The target was a cadherin domain of mouse Cadherin-13: YPDPMMVTKQENISVGSVLLTVNATDPDSLQHQTIRYSIYKDPAGWLSINPINGTVDTTAVLDRESPFVHNSVYTALFLAIDSGNPPATGTGTLLITLEDINDNAPVI

The starting binder was a 123-residue nanobody: QVQLQESGGGLVQAGGSLRLSCAASGQTDSLLSTGWFRQAPGKEREFVALIFDIIGETYYADSVQGRFTISRDNAETTVYLQMNSLKPEDTAVYYCAARRLGYHRKSDYWDYWGQGTQVTVSS

Here is the predicted structure of the unmutated complex.
Amino acid sequence: YPDPMMVTKQENISVGSVLLTVNATDPDSLQHQTIRYSIYKDPAGWLSINPINGTVDTTAVLDRESPFVHNSVYTALFLAIDSGNPPATGTGTLLITLEDINDNAPVI
Amino acid sequence: QVQLQESGGGLVQAGGSLRLSCAASGQTDSLLSTGWFRQAPGKEREFVALIFDIIGETYYADSVQGRFTISRDNAETTVYLQMNSLKPEDTAVYYCAARRLGYHRKSDYWDYWGQGTQVTVSS
Repeated sequence: YPDPMMVTKQENISVGSVLLTVNATDPDSLQHQTIRYSIYKDPAGWLSINPINGTVDTTAVLDRESPFVHNSVYTALFLAIDSGNPPATGTGTLLITLEDINDNAPVI
Repeated sequence: QVQLQESGGGLVQAGGSLRLSCAASGQTDSLLSTGWFRQAPGKEREFVALIFDIIGETYYADSVQGRFTISRDNAETTVYLQMNSLKPEDTAVYYCAARRLGYHRKSDYWDYWGQGTQVTVSS
């Protein structure tokens, strides 16, 4: 699971919008068929992840000017946890590039 | 680099309690999870308990479920194993282990190990 997962979204997307679906790609660590996903680090508290299918949603309006956004990129970490005991885990990095709203609209 | 130091082992009568500590030092901000393992003489090392350092979820071996509690001090790098209702079969050397963030090969799942602390439960 070496590479970050990346998505580009406009910052004004509505709360509850789907950003992407992640999956576990580290077969060396994860050996059991049942995988649960969890947010590990989400500094601004903007994200939720479906534990069954890995779908990442917004829980707040994304803000390109937030102190947690660097070079228009918001970084979060997630876990994939298998059904073993002890569970095997994989980690992944999610990079969300935030685009400006179209500021070229004519002034009325 | 992280170093782990166990403490709190000793001799205790059956039915008694002990609390083990695992103190982590060094570059501890990269740790994902901390766990306890044990090894009795002539047996393979076995899983006891695990906690995810930030999210706080815990997991236990069936043999200790309901008797042992793993916990972590808030903002501290110390993990505890509270062992209640101890039995002679709990006698073992107890090892603390930690996993850091990032990719791991299957054979190196746990990155750091302590030296172990002896727990002896007499009948």

The site considered here comprised target strands, including Ile35 to Lys41, Leu77 to Asp82 and Thr89 to Gly92, and the loops at Val22 to Asp28 and Gly84 to Ala88. Numbering ran sequentially along each chain, without an antibody scheme. All structures and binding outcomes were computed rather than measured. Each variant was built on, and compared with, the best design so far, called the incumbent.

## Variant 1: position 106

The p.Lys106Leu variant was predicted to bind far better and became the incumbent. The starting nanobody had no reliable pose, whereas Leu106 in CDR3 settled against target Ile35, Ala80, Ala88 and Thr89. This largely nonpolar patch probably suited leucine better than a charged lysine.

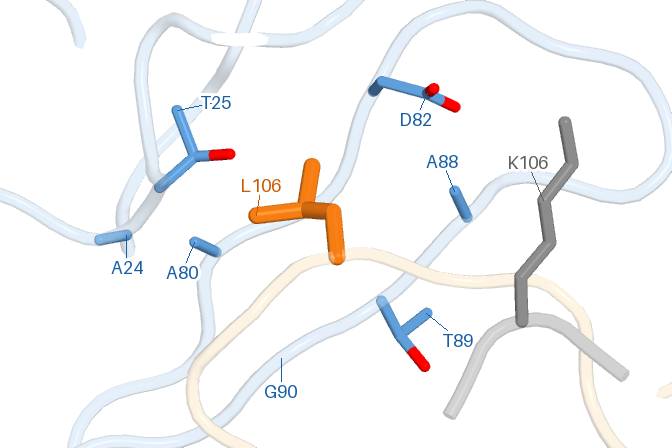
Overlay of p.Lys106Leu near target Ala80, Ala88 and Thr89, with the old side chain gray, the new one orange and target residues blue. These views use one predicted model apiece and draw its polar contacts as dashes; a bond that most other predictions lack is treated as absent in the text.

## Variant 2: positions 32 and 59

For p.Leu32Gln with p.Tyr59Asp, the prediction was sharply weaker binding, and the pair was discarded. Leu32 in CDR1 had rested on target Tyr40, Leu79 and Thr91, while Tyr59 in CDR2 had lain against Ile81 and Pro87 and hydrogen-bonded to Arg36. No dependable pose remained. Either polar replacement could have disrupted hydrophobic packing.

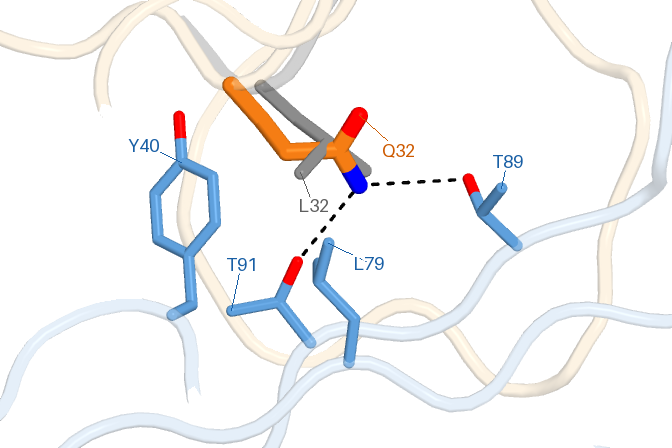
The p.Leu32Gln swap beside target Tyr40, Leu79 and Thr91.

## Variant 3: positions 29 and 31

Together, p.Asp29Tyr and p.Leu31Gln lowered predicted affinity and were dropped. Neither new CDR1 residue made steady contact, and previously only Leu31 had grazed target Tyr40. The effect may have been indirect, since the backbones of binder Leu32 and Ile54 lost their hydrogen bonds to Tyr40.

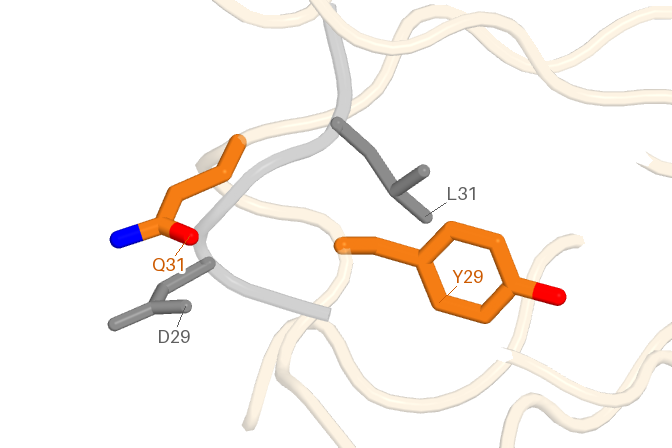
Overlay of p.Asp29Tyr and p.Leu31Gln, with no target residue close enough to draw.

## Variant 4: positions 106 and 107

The form carrying p.Leu106Val and p.Ser107Gly gripped far less tightly in the model and was rejected. Leu106 had filled its nonpolar patch and Ser107 had paired backbones with target Thr89, but the variant could not be placed reliably. Valine may have been too short, or glycine may have loosened the loop.

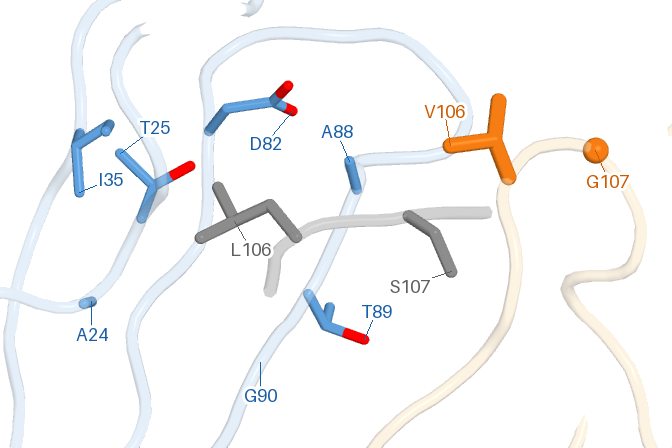
Overlay of p.Leu106Val and p.Ser107Gly near target Ile35, Ala88 and Thr89.

## Variant 5: position 55

Predicted binding deteriorated after p.Ile55Tyr, so isoleucine stayed. Ile55 in CDR2 had leaned on target Tyr40; tyrosine touched both Ile39 and Tyr40 and hydrogen-bonded to their backbones. Meanwhile, binder Ile54 lost its backbone bond to Tyr40 and Leu31 gained one. These contacts did not readily explain the decline.

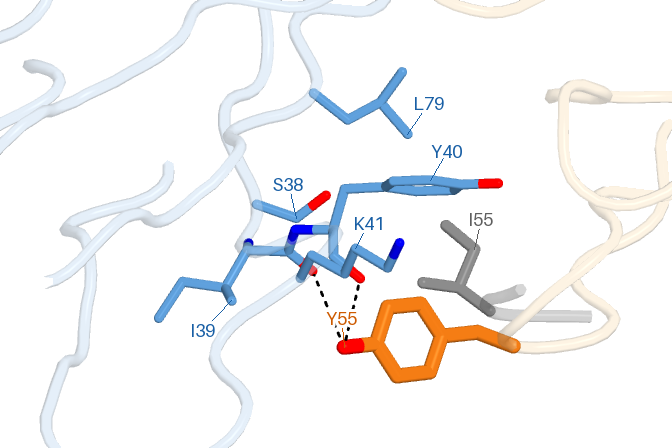
The p.Ile55Tyr swap beside target Ile39 and Tyr40.

## Variant 6: position 103

With p.Tyr103Ser, the modelled complex seemed about as tightly bound, and the incumbent stood. Both residues paired backbones with target Thr91, suggesting that the ring was dispensable. New backbone bonds from binder His104 to Thr91 and Leu106 to Thr25 brought no evident benefit.

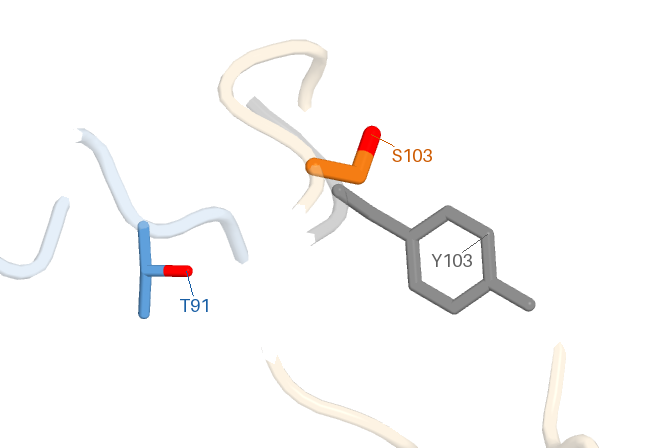
The p.Tyr103Ser swap beside target Thr91.

## Variant 7: positions 106 and 108

The variant combining p.Leu106His and p.Asp108Ser was predicted to bind far worse and was abandoned. It had no credible pose. Asp108 had only brushed target Pro87 and Ala88, so polar histidine in leucine's hydrophobic seat was the likelier cause, although the swaps were not separated.

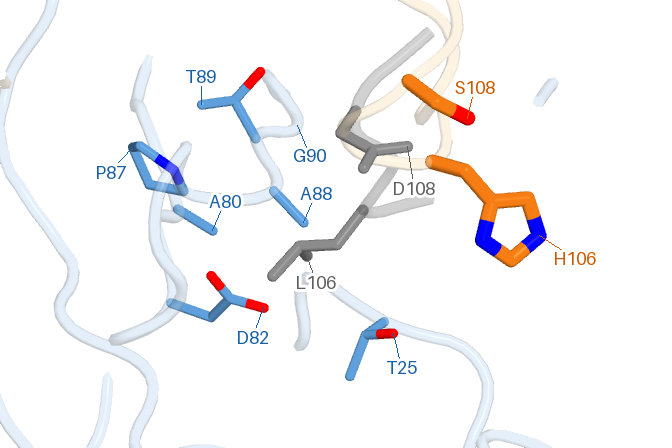
Overlay of p.Leu106His and p.Asp108Ser near target Ala80, Pro87 and Ala88.

## Variant 8: positions 50 and 107

For p.Leu50Phe with p.Ser107Ile, predicted binding was essentially flat, and neither was kept. Phenylalanine extended the CDR2 contact from target Pro87 to Pro86. Ile107 preserved serine's backbone pairing with target Thr89, which probably explained why so different a side chain was tolerated.

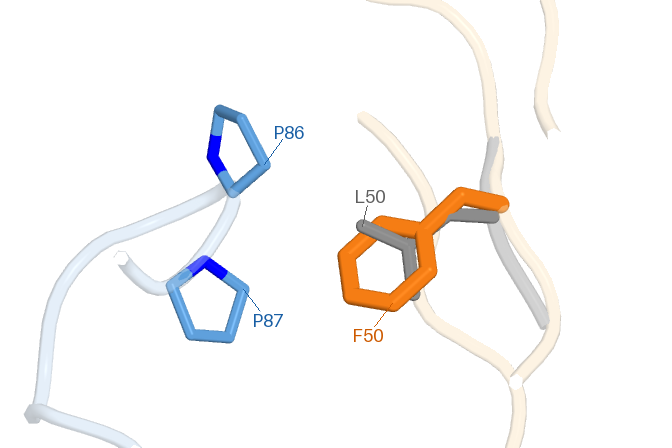
The p.Leu50Phe swap beside target Pro86 and Pro87.

## Variant 9: position 101

The p.Leu101Ile swap left predicted affinity about unchanged and was not adopted. Leu101 in CDR3 had sat against target Tyr40, Leu77 and Thr91. Isoleucine touched these and Lys41 only lightly, but a hydrophobic group of the same size apparently sufficed.

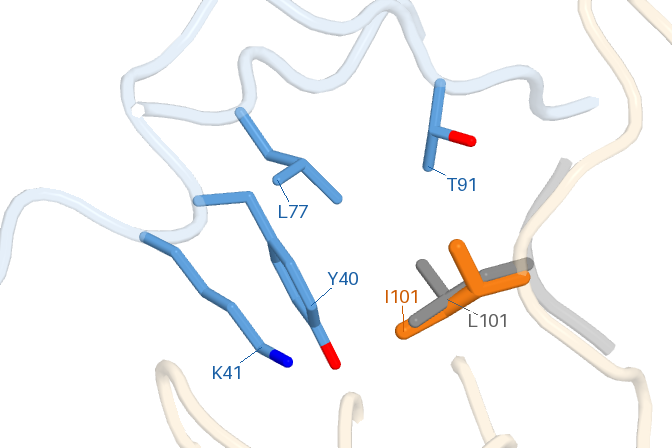
The p.Leu101Ile swap beside target Tyr40, Leu77 and Thr91.

## Variant 10: positions 52 and 104

The form with p.Phe52Ile and p.His104Phe was predicted to grip less tightly and was set aside. Phe52 in CDR2 had covered target Tyr40, Leu79, Ile81 and Thr89; isoleucine reached only Ile81, and two binder backbone bonds to Tyr40 disappeared. In CDR3, His104 had rested on target Tyr1, whereas phenylalanine entered a pocket including Val22, Ala24, Tyr37 and Ala80. The losses around position 52 may have outweighed this new packing.

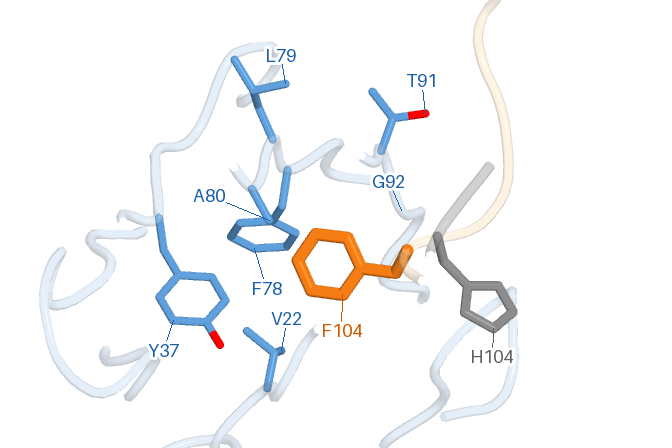
The p.His104Phe swap among target Val22, Tyr37 and Ala80.

## Variant 11: positions 57 and 104

Modelled binding remained comparable after p.Glu57Tyr and p.His104Gln, leaving the incumbent in place. Tyr57 gave up glutamate's salt bridge with target Arg36 and merely skimmed Ser38, while binder Tyr59 also lost its bond to Arg36. Gln104 exchanged packing on target Tyr1 for glancing contacts. Bonds to Arg36 therefore appeared expendable.

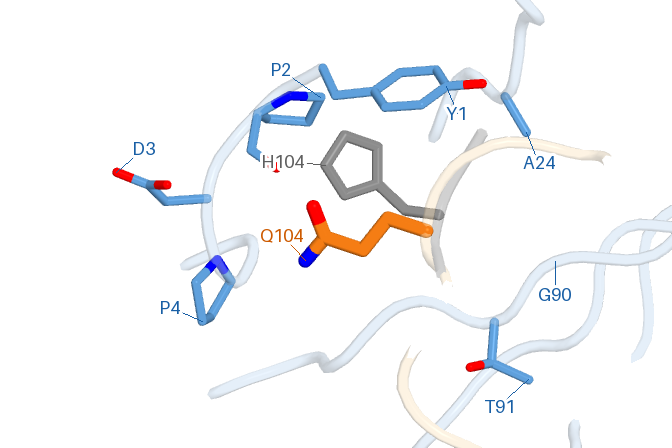
The p.His104Gln swap near target Tyr1, Asp3 and Thr91.

## Variant 12: positions 103 and 108

With p.Tyr103Ser and p.Asp108Arg, the modelled complex seemed more tightly bound, and this variant became the incumbent. Ser103 retained the backbone pairing with target Thr91. Where aspartate had made little contact, Arg108 formed salt bridges with target Asp28 and Asp82, hydrogen-bonded to the Pro86 backbone and lay against Ala88. Because the serine swap alone had been neutral, the gain probably came from placing a positive charge beside these acidic residues.

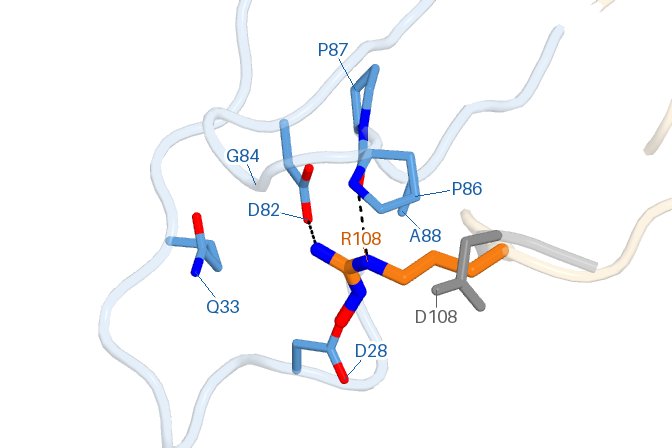
The p.Asp108Arg swap near target Asp28, Asp82 and Pro86.

## Variant 13: position 53

The p.Asp53His variant was predicted to bind about as well and was not retained. Both CDR2 residues only grazed target Tyr40, so the side chain seemed to matter little. Binder His104 lost contacts with target Ala24 and Thr25 without apparent cost.

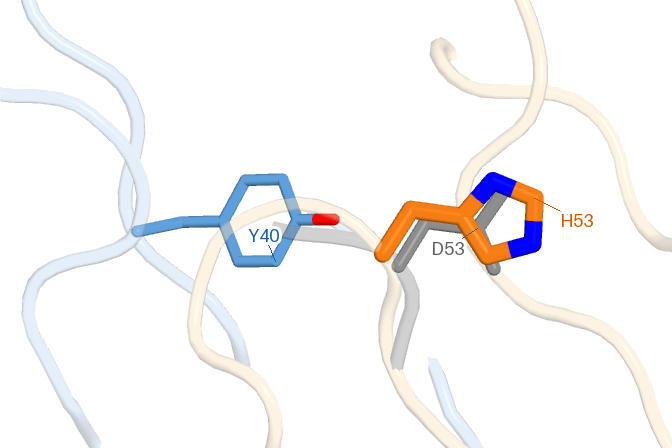
The p.Asp53His swap beside target Tyr40.

## Variant 14: positions 59 and 104

For p.Tyr59Phe with p.His104Phe, predicted binding rose, and both passed into the new incumbent. Phe59 lost the hydrogen bond to target Arg36 but stayed against Ile81 and Pro87. Phe104 left target Tyr1 for the pocket lined by Met5, Val22, Ala24, Tyr37, Phe78 and Ala80, keeping histidine's backbone bonds to Thr25 and Thr91. Burying this ring, now with Phe52 intact, plausibly helped, although neither swap was tested alone.

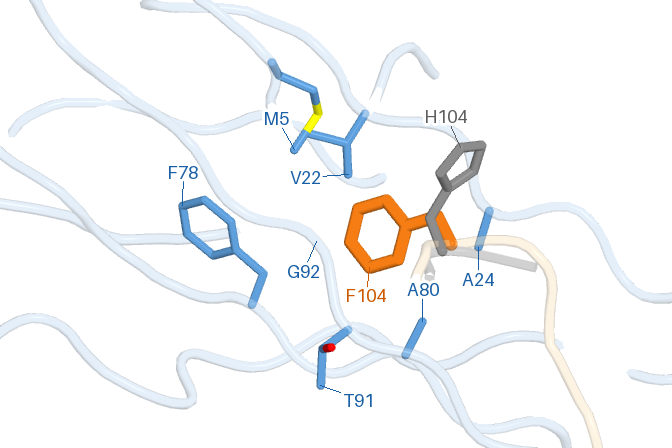
The p.His104Phe swap among target Met5, Val22, Phe78 and Ala80.

## Variant 15: positions 52 and 108

Combining p.Phe52Ile and p.Arg108Asn greatly lowered predicted affinity, and both were rejected. Ile52 again touched only target Ile81, giving up Leu79 and Thr89. Neutral Asn108 kept contact with target Ala88 but lost the Asp82 salt bridge and the Pro86 bond. Binder residues 53 to 55 also lost contacts with target Tyr40. Both swaps may have contributed.

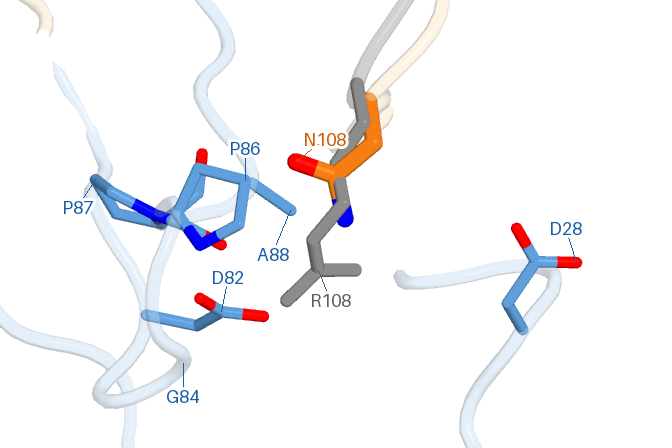
The p.Arg108Asn swap near target Asp82, Pro86 and Ala88.

## Variant 16: position 101

The p.Leu101Ala form gripped less tightly in the model, so leucine remained. Alanine reached target Thr91 but no longer Tyr40 or Leu77, and binder Asp53 lost its backbone bond to Tyr40. Given that isoleucine had been tolerated, this position seemed to need hydrophobic bulk more than one exact shape.

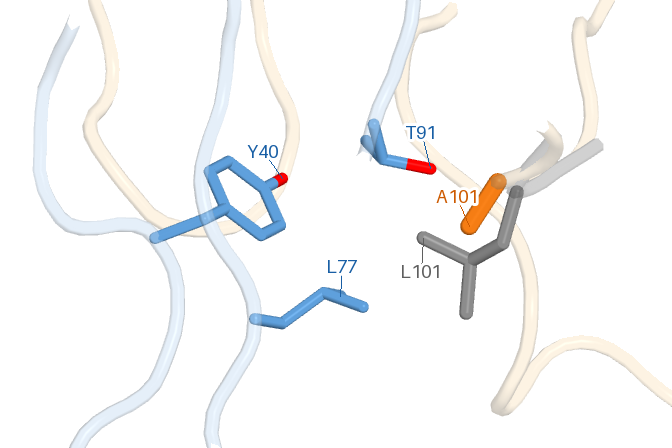
The p.Leu101Ala swap beside target Tyr40, Leu77 and Thr91.

## Variant 17: positions 54 and 106

Predicted binding deteriorated after p.Ile54Tyr and p.Leu106Ser, which were not kept. Tyr54 preserved isoleucine's contacts with target Tyr40 and Lys41. Ser106, however, abandoned leucine's broad packing, including Ile35, Ala80 and Ile81, and only brushed target Asp28 and Ala88 as the pose shifted. The small, polar serine was therefore the likelier cause.

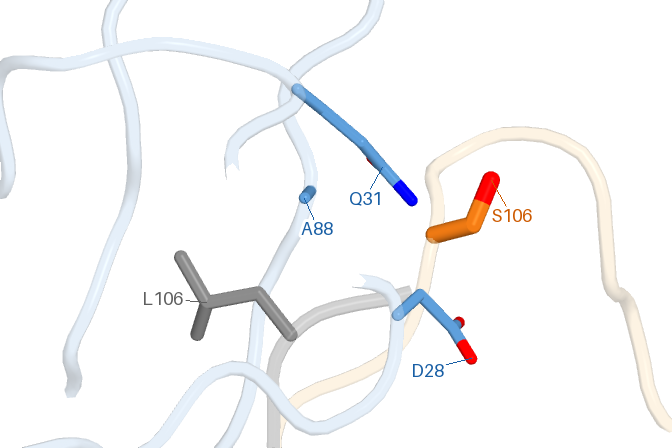
Overlay of p.Leu106Ser near target Asp28, Gln31 and Ala88.

## The resulting design

Variant 14 was the best overall, carrying p.Tyr59Phe, p.Tyr103Ser, p.His104Phe, p.Lys106Leu and p.Asp108Arg. It was predicted to bind far better than the start, though its interface was modelled with only moderate confidence.

Its sequence was: QVQLQESGGGLVQAGGSLRLSCAASGQTDSLLSTGWFRQAPGKEREFVALIFDIIGETFYADSVQGRFTISRDNAETTVYLQMNSLKPEDTAVYYCAARRLGSFRLSRYWDYWGQGTQVTVSS

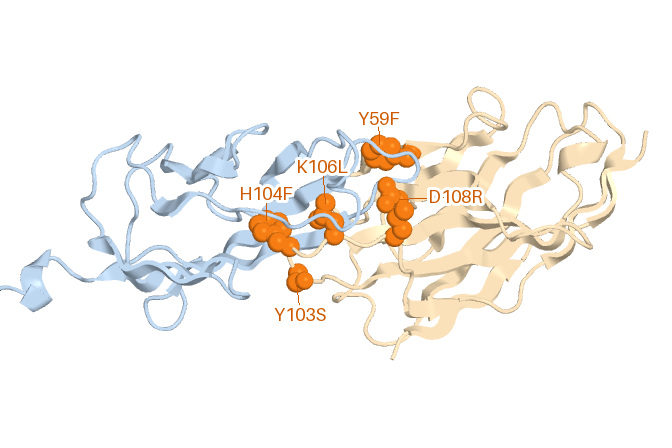
The whole final complex, with the target pale blue, the binder pale orange and side chains differing from the start as orange spheres.

The predictions favored a CDR3 that paired its backbone with target Thr25, Thr89 and Thr91 while burying hydrophobic side chains: leucine at 106 against Ile35 and Ala80, leucine or isoleucine at 101 near Tyr40 and Leu77, and probably phenylalanine at 104 in the Val22 and Phe78 pocket. Arginine at 108 suited acidic target Asp82. On evidence from paired swaps, binder Leu32, Phe52 and an aromatic residue at 59 were worth keeping over target Leu79, Ile81 and Pro87. Binder positions 50, 53, 57, 103 and 107 appeared more permissive.

The predictions argued against charged, polar or smaller residues at 106, alanine at 101 and tyrosine at 55. They also cautioned against disturbing the binder's backbone hydrogen bonds to target Tyr40, since every variant that declined while keeping a pose had lost at least one.